Substitutions in a minibinder against a Providencia SMI1/KNR4 family protein

The target is an SMI1/KNR4 family protein from Providencia.

Target sequence: MKISKLFHDSNLVIEYSLPGISEDVFKQCLPFDFLGKNELFNLYSSMNGGYFSKGAYFYRDIFYDIPHGYYNAMEIESFYFIPEKNLYSDALRSIPEVWQLRKNNLSAITDFYDCRIPFAGDAGDHDFCLNINSGKIEYFKLGLNKEEDECVIVAPSFRDFCTNIQSTRRK

Starting binder: GPEERPQFSKLIDEMRILYQKVEAEKNPARKARLLELVAEFMEVVKEVVAMENDDPEIKKGVEELEEIIEEIKELLAQ

Folding the sequences together gives this model.
């Protein structure tokens, strides 16, 4: 496996990944129990963040009925990294950085990010989040104002999300 | 390239914060000018979002967004 066993599409191109982290570093960053924690650690222990330089796509209709005219295709730009002592990236944002920013300044929904870990983003600076109560993957589209914010369900689990990311768009 | 994408995202985050002040502006002429700059910002964002993740033109877009943000900040400071 070139990148991680969780990514099943072998044509995905991931760059700027940081070295996988230890369980101790992971637990220091996320010091609580939650649904999906083992799956998240499984990825981050071998690949700490990364940038999809040749594109990455996810289709919600794999798991859910998507209403006519509603967005089905999701583009993923990058996975955020988990920092450890003096480890930083010029190419990636970190989970704690994005999470704190969302909780403090950008969410129109006052408690949305309290229970959602943002772990990846798209080119428009919206987040893919792990819901710590359900283990599901959700997408939060942040608008310029509160009325434009939108949350949609993406995948039933972190594993389902990662294993179904595709290197190309559907025709 | 990839190094410009995090800066691009940070500029969008900054605009989301600044937009709260734009909405709160009471002077109609100043607000109209601010909203023109917001629209210009969002058009550049749309163009950059449509680029491939490794497109060398992303840097030019980021520089334009930085200029627009600075102009908005100057108007809000008046």
């Amino acid at each position: 496996m070139k990148i991680s066993k969780l990514f099943h599409d072998s044509n995905l191109v991931i760059e700027y990944s940081l070295p996988g982290i230890s369980e101790d570093v992971f637990k220091q960053c996320l010091p609580f129990d939650f649904l999906g924690k083992n799956e998240l650690f499984n990825l981050y222990s071998s690949m700490n963040g990364g940038y999809f330089s040749k594109g990455a796509y996810f289709y919600r209709d794999i798991f859910y009925d998507i209403p006519h005219g509603y967005y089905n295709a999701m583009e993923i730009e990058s996975f955020y990294f988990i920092p450890e002592k003096n480890l930083y990236s010029d190419a990636l944002r970190s989970i704690p950085e994005v999470w704190q920013l969302r909780k403090n300044n950008l969410s129109a929904i006052t408690d949305f990010y309290d229970c959602r870990i943002p772990f990846a983003g798209d080119a428009g600076d919206h987040d893919f989040c792990l819901n710590i109560n359900s283990g599901k993957i959700e997408y939060f589209k942040l608008g310029l104002n509160k009325e434009e914010d939108e949350c949609v369900i993406v995948a039933p689990s972190f594993r389902d999300f990662c294993t179904n990311i595709q290197s190309t768009r559907r025709k | 390239g990839p190094e410009e994408r995090p800066q691009f995202s940070k500029l969008i985050d900054e605009m989301r914060i600044l937009y709260q002040k734009v909405e709160a502006e009471k002077n109609p002429a100043r607000k109209a000018r601010l909203l023109e700059l917001v629209a210009e910002f969002m058009e550049v964002v749309k163009e950059v979002v449509a680029m491939e993740n490794d497109d060398p033109e992303i840097k030019k877009g980021v520089e334009e967004l930085e200029e627009i943000i600075e102009e908005i900040k100057e108007l809000l400071a008046q």

Every structure and outcome here is a computed prediction, untested by experiment.

Take the starting binder as the reference, the design to beat, and make p.Pro2Ala, p.Lys10Leu and p.Glu64Arg. Binder Pro2 rests against target Tyr16 and Tyr51, Lys10 grazes target Arg93, and Glu64 has no lasting contact. Claim: this mutant is a better predicted binder. Agree or disagree?

Result: Disagree; it is predicted to bind far worse. It has no reliable placement on the target. Losing the proline ring beside two tyrosines may be the cause.

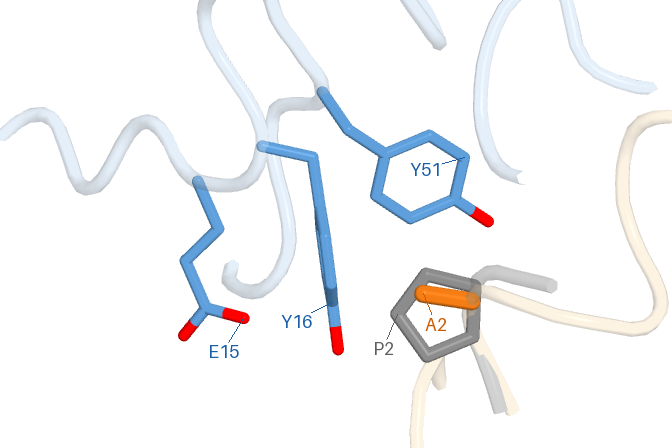
Substitution p.Pro2Ala, laid onto the earlier pose, with the old side chain gray, the new one orange, and target Glu15, Tyr16 and Tyr51 blue. In every panel, a dashed line is a polar contact in that particular model; a bond that most other predictions lack is treated as absent in the text.

Consider p.Glu3Lys, p.Pro6Phe and p.Glu23Arg, all in the binder's first helix. Pro6 touches target Ala91, while Glu3 and Glu23 only brush target Asp90 and Asn145, respectively. Does this mutant show enhanced predicted affinity?

Result: Yes, enhanced, and it becomes the reference. Lys3 and Arg23 form salt bridges with target Asp90 and Glu147, and Phe6 lies across target Ala91, Leu92 and Arg93. Complementary charges and broader packing plausibly both help.

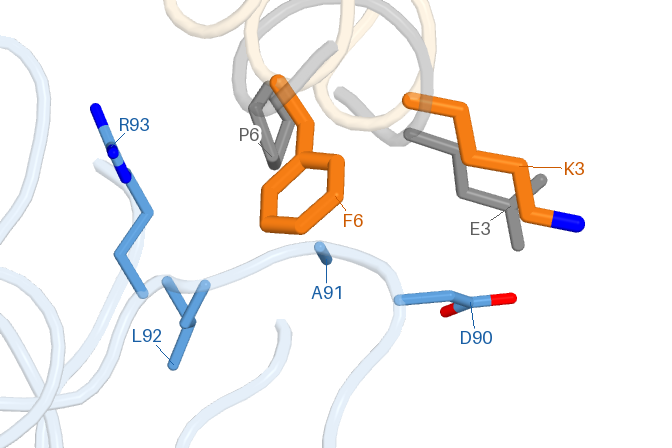
Substitutions p.Pro6Phe and p.Glu3Lys with target Asp90, Ala91, Leu92 and Arg93.

Binder Met15 skims target Leu144, while Lys10 and Glu66 hold no steady contact. Is modelled binding tighter or looser after p.Lys10Leu, p.Met15Ile and p.Glu66Arg?

Result: Tighter, and all three are carried into the new reference. Leu10 leans on target Arg93, which also gains a hydrogen bond from binder Ser9. Ile15 still skims the target and Arg66 stays clear. Removing a positive charge beside an arginine may explain the gain, though that substitution is not isolated.

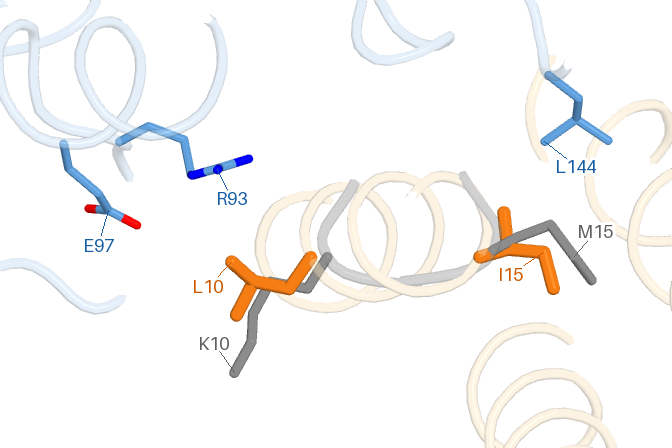
Substitutions p.Lys10Leu and p.Met15Ile with target Arg93, Glu97 and Leu144.

Binder Lys3 pairs with target Asp90, Ser9 bonds to target Arg93 and touches Asp125, and Met42, in the second helix, meets target Leu144. Tell me if p.Lys3Gln, p.Ser9Val and p.Met42Leu compromise predicted binding.

Result: Yes, predicted binding is badly compromised. Leu42 keeps its contact, but Gln3 loses the salt bridge, Val9 loses the hydrogen bond, and binder Leu10 leaves target Arg93. The polar losses are the likely cost.

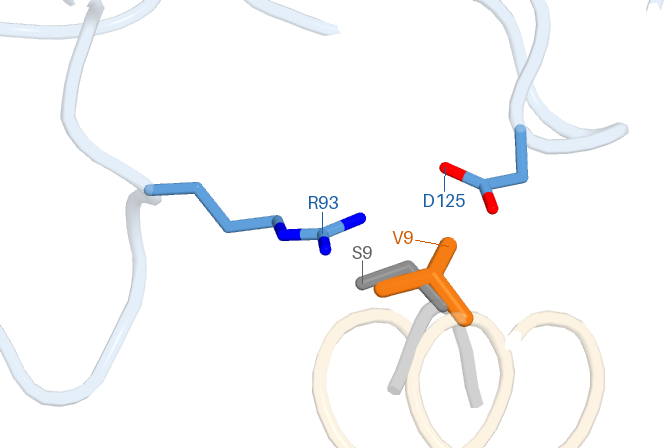
Substitution p.Ser9Val with target Arg93 and Asp125.

Binder Tyr19 lies against target Leu144 and Asn145, Ile15 grazes the same leucine, and Lys3 holds its salt bridge. If the binder carried p.Lys3Gly, p.Ile15Met and p.Tyr19Arg, would its modelled binding get stronger?

Result: No, it is expected to weaken greatly, and no dependable binding mode emerges. Earlier designs accommodate Met15, so suspicion falls on the lost lysine or the new charge beside a target leucine.

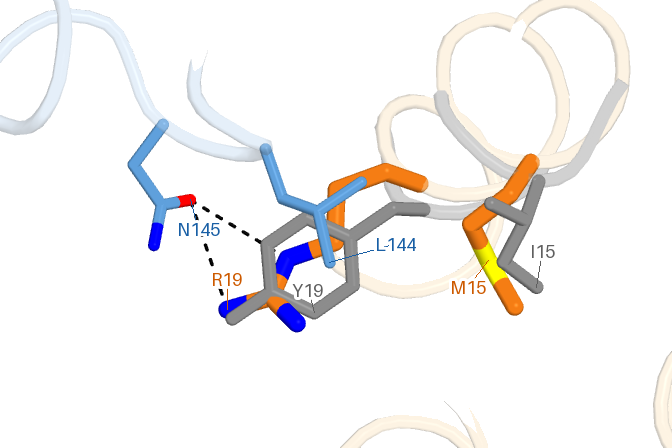
Substitutions p.Tyr19Arg and p.Ile15Met with target Leu144 and Asn145.

Now take p.Lys3Leu, p.Arg16Tyr and p.Arg23Phe. Binder Lys3 pairs with target Asp90, Arg16 hydrogen bonds to the backbone of target Leu142, and Arg23 bonds to target Asn145. Claim: this mutant is a better predicted binder than the reference. Agree or disagree?

Result: Disagree; computed binding is far worse, and the placement is uncertain. Exchanging three positive side chains for neutral ones probably suits this largely acidic site poorly.

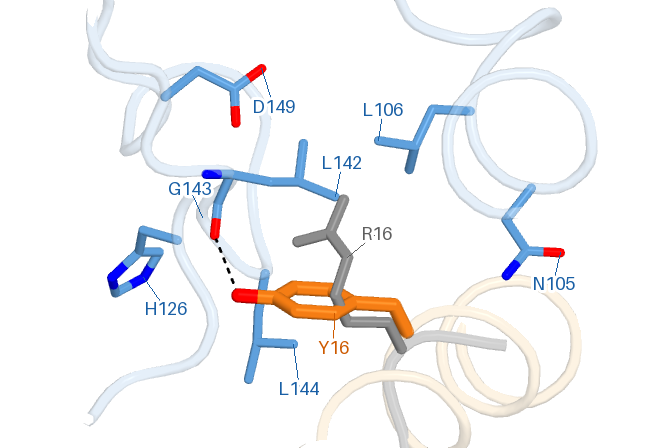
Substitution p.Arg16Tyr with target Asn105, His126, Leu142 and Leu144.

Binder Ser9, Arg16 and Arg23 hydrogen bond to target Arg93, Leu142 and Asn145, respectively. Does a mutant with p.Ser9Glu, p.Arg16Tyr and p.Arg23Ser show enhanced predicted affinity?

Result: No, greatly diminished. Tyr16 keeps the backbone bond and settles along target Leu142, Gly143 and Leu144, but Ser23 loses contact, and packing by binder Arg5, Leu10 and Ile12 suffers. Glu9 sits near target Glu77 and Asp125, so charge repulsion is a likely contributor.

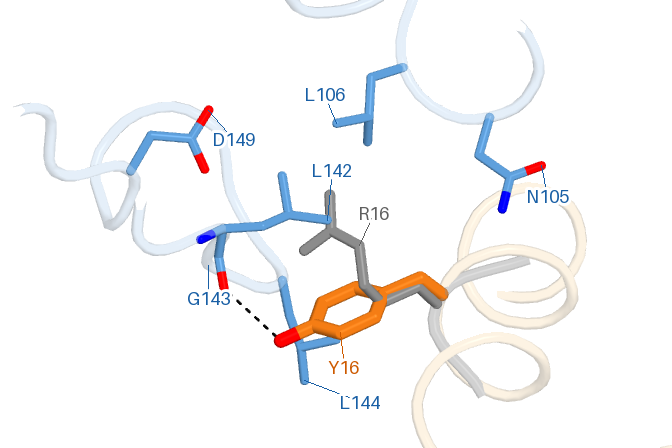
Substitution p.Arg16Tyr with target Leu142, Gly143 and Leu144.

Binder Ile17 lightly touches target Leu101 and Asn105, Tyr19 covers target Leu144 and Asn145, and Lys3 pairs with target Asp90. Is modelled binding tighter or looser after p.Lys3Tyr, p.Ile17Thr and p.Tyr19Lys?

Result: Much looser, with a modelled complex too uncertain to read. Once again, losing Lys3 coincides with a positive charge at binder position 19, and either could be responsible.

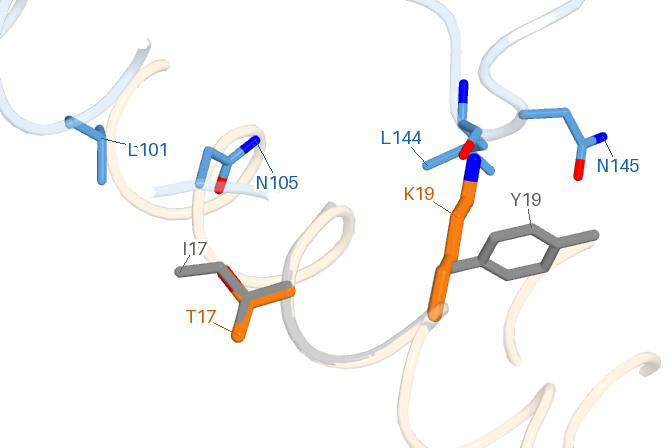
Substitutions p.Tyr19Lys and p.Ile17Thr, laid onto the earlier pose, with target Leu101, Asn105, Leu144 and Asn145.

Asn53, in a binder loop, rests on target Tyr51, while Lys3 and Arg16 engage target Asp90 and Leu142. Tell me if p.Lys3Asn, p.Arg16Asp and p.Asn53Gln compromise predicted binding.

Result: Yes, severely, and the mutant finds no convincing position. Aspartate is short and cannot donate arginine's hydrogen bond, and its charge may be unwelcome near target Asp125.

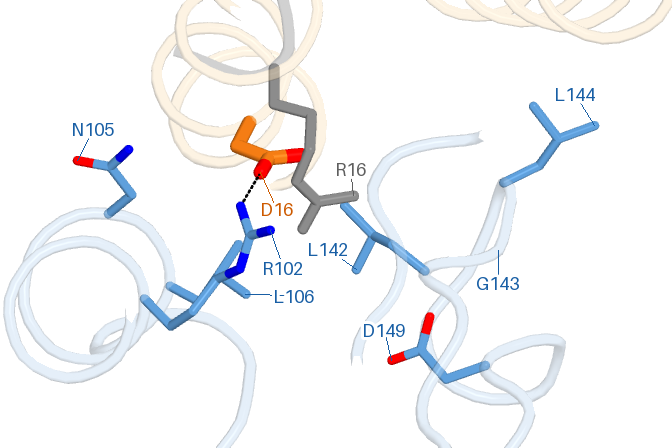
Substitution p.Arg16Asp with target Arg102, Asn105, Leu142 and Asp149.

Binder Pro2 touches target Tyr16, Tyr51 and Ala91, Ile12 sits on target Gly124 and Asp125, and Arg16 bonds to the target backbone. If the binder carried p.Pro2Glu, p.Ile12Leu and p.Arg16Leu, would its modelled binding get stronger?

Result: No, it is predicted to weaken sharply, leaving no trustworthy contacts. Tyrosine, aspartate and leucine at binder position 16 all appear in much poorer mutants. That suggests the arginine matters, although it never changes alone.

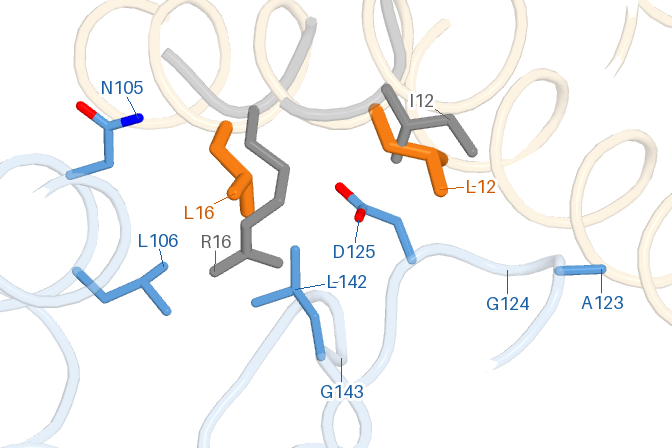
Substitutions p.Arg16Leu and p.Ile12Leu with target Gly124, Asp125 and Leu142.

Consider p.Asp13Asn, p.Gln20Leu and p.Val49Trp. Binder Asp13 forms salt bridges with target Arg93 and Arg102, Gln20 bonds to the backbone of target Leu144, and Val49 touches target Ala123. Claim: this mutant is a better predicted binder. Agree or disagree?

Result: Disagree; it is predicted to bind far worse. Trp49 spreads over target Asp122, Ala123, Gly124, His126 and Lys141, and Leu20 meets target Leu106. But Asn13 loses the salt bridges, and binder Phe6 slips off target Ala91 and Leu92. The added packing apparently cannot repay those losses.

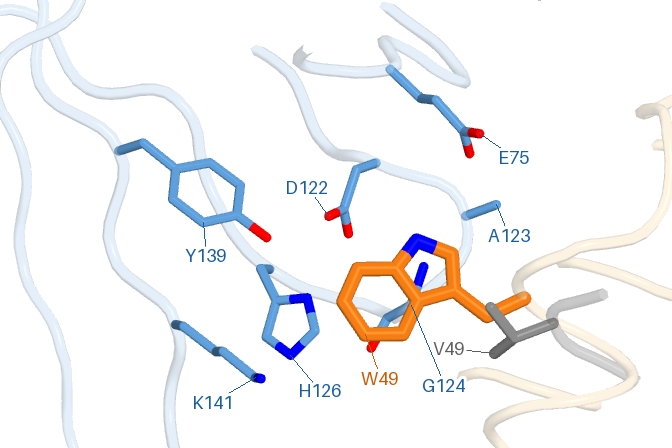
Substitution p.Val49Trp with target Asp122, Ala123, Gly124, His126 and Lys141.

Binder Leu10 leans on target Arg93, Ile15 grazes target Leu144, and Tyr19 covers target Leu144 and Asn145. Do p.Leu10Ile, p.Ile15Val and p.Tyr19Ala enhance predicted affinity?

Result: No, it is comparable, and the reference stays. Ile10 and Val15 behave like their predecessors, Ala19 still touches target Leu144, and binder Gln20 and Arg23 find new hydrogen bonds to the target backbone. The tyrosine ring seems dispensable here, perhaps because its neighbours compensate.

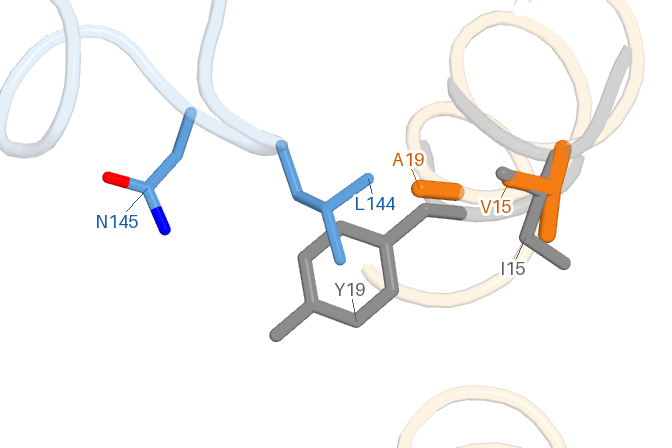
Substitutions p.Tyr19Ala and p.Ile15Val with target Leu144 and Asn145.

Binder Ser9 and Ile12 both press against target Asp125, and Tyr19 against target Leu144 and Asn145. Is modelled binding tighter or looser after p.Ser9Phe, p.Ile12His and p.Tyr19Val?

Result: Far looser, with no well-defined complex predicted. Since alanine is tolerated at binder position 19, crowding by the new rings at 9 and 12, along with the loss of serine's hydroxyl, seems the likelier cause.

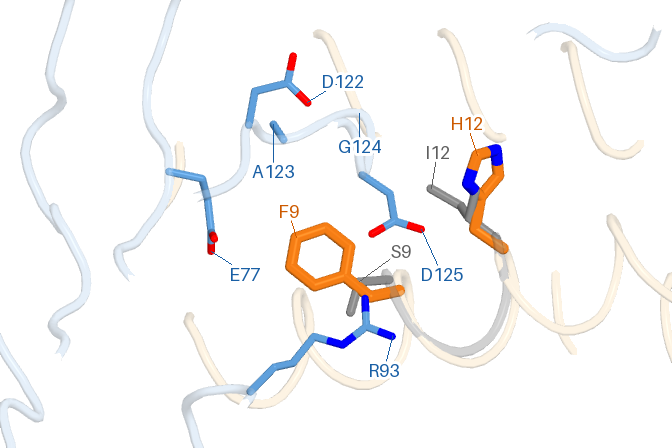
Substitutions p.Ser9Phe and p.Ile12His with target Glu77, Arg93, Gly124 and Asp125.

Binder Asp13 bridges target Arg93 and Arg102, Ile15 skims target Leu144, and Arg23 bonds to target Asn145. If the binder carried p.Asp13Gly, p.Ile15Val and p.Arg23Ile, would its modelled binding get stronger?

Result: No, it is expected to become much weaker. Gly13 loses the salt bridges, Ile23 makes no lasting contact, and binder Ser9 and Leu10 let go of target Arg93. The aspartate may hold that arginine in place for its neighbours, and glycine may also destabilize the helix.

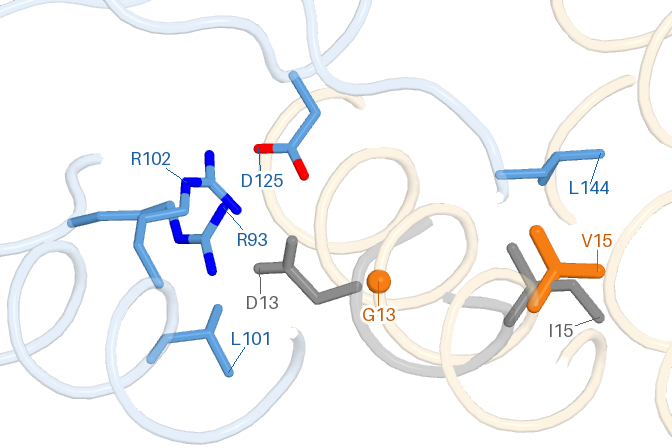
Substitutions p.Asp13Gly and p.Ile15Val with target Arg93, Arg102, Asp125 and Leu144.

Binder Gln20 bonds to the backbone of target Leu144, while Ala39 and Asp54 have no steady target partner. Tell me if p.Gln20Glu, p.Ala39Glu and p.Asp54Glu compromise predicted binding.

Result: They don't; predicted binding strengthens, and this mutant becomes the reference. Glu20 only brushes target Lys146, and Glu39 and Glu54 stay clear. Binder Arg23 trades its hydrogen bond to target Asn145 for a salt bridge with target Glu147. That may help, but the new residues' own contacts do not explain the gain.

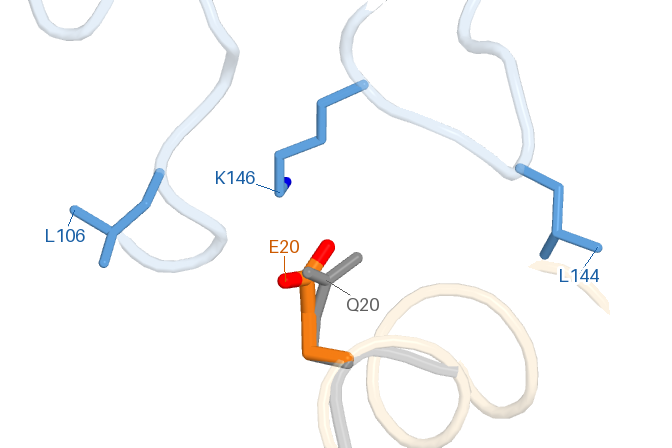
Substitution p.Gln20Glu with target Leu106, Leu144 and Lys146.

This is the best design overall, with a confidently modelled interface and far better predicted binding than the start. It carries p.Glu3Lys, p.Pro6Phe, p.Lys10Leu, p.Met15Ile, p.Gln20Glu, p.Glu23Arg, p.Ala39Glu, p.Asp54Glu and p.Glu66Arg.

Final binder: GPKERFQFSLLIDEIRILYEKVRAEKNPARKARLLELVEEFMEVVKEVVAMENEDPEIKKGVEELREIIEEIKELLAQ

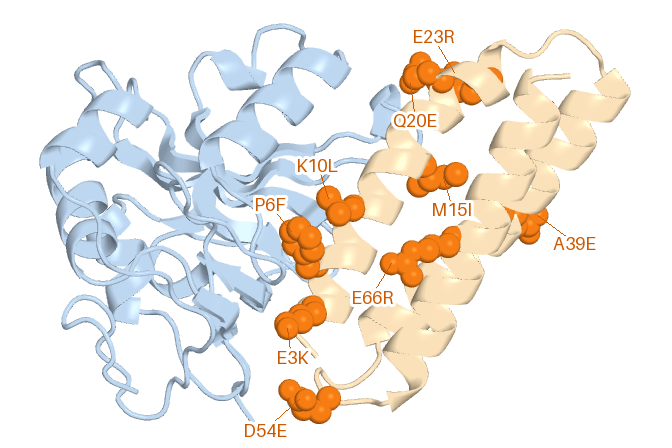
The whole final complex, with the target pale blue, the binder pale orange, and side chains that differ from the start as orange spheres.

So what does this target want? Substitutions always come in groups here, so individual preferences are inferences. The predictions favor an interface carried by the binder's first helix, with charges matched along it: Lys3 to target Asp90, Arg5 to target Glu77, Asp13 to target Arg93 and Arg102, Arg16 to target Asp125 and the nearby backbone, and Arg23 to target Glu147.

Around those charges, they favor Pro2 against target Tyr16 and Tyr51, an aromatic ring at binder position 6, a small hydrogen-bonding residue at 9, and aliphatic side chains at 10 and 12. Position 15 is permissive, and 19 can shrink to alanine. They disfavor mutants that remove binder Lys3, Asp13 or Arg16, put bulk or negative charge at 9, or put positive charge at 19, and they do not reward extra packing bought at the cost of the central salt bridges.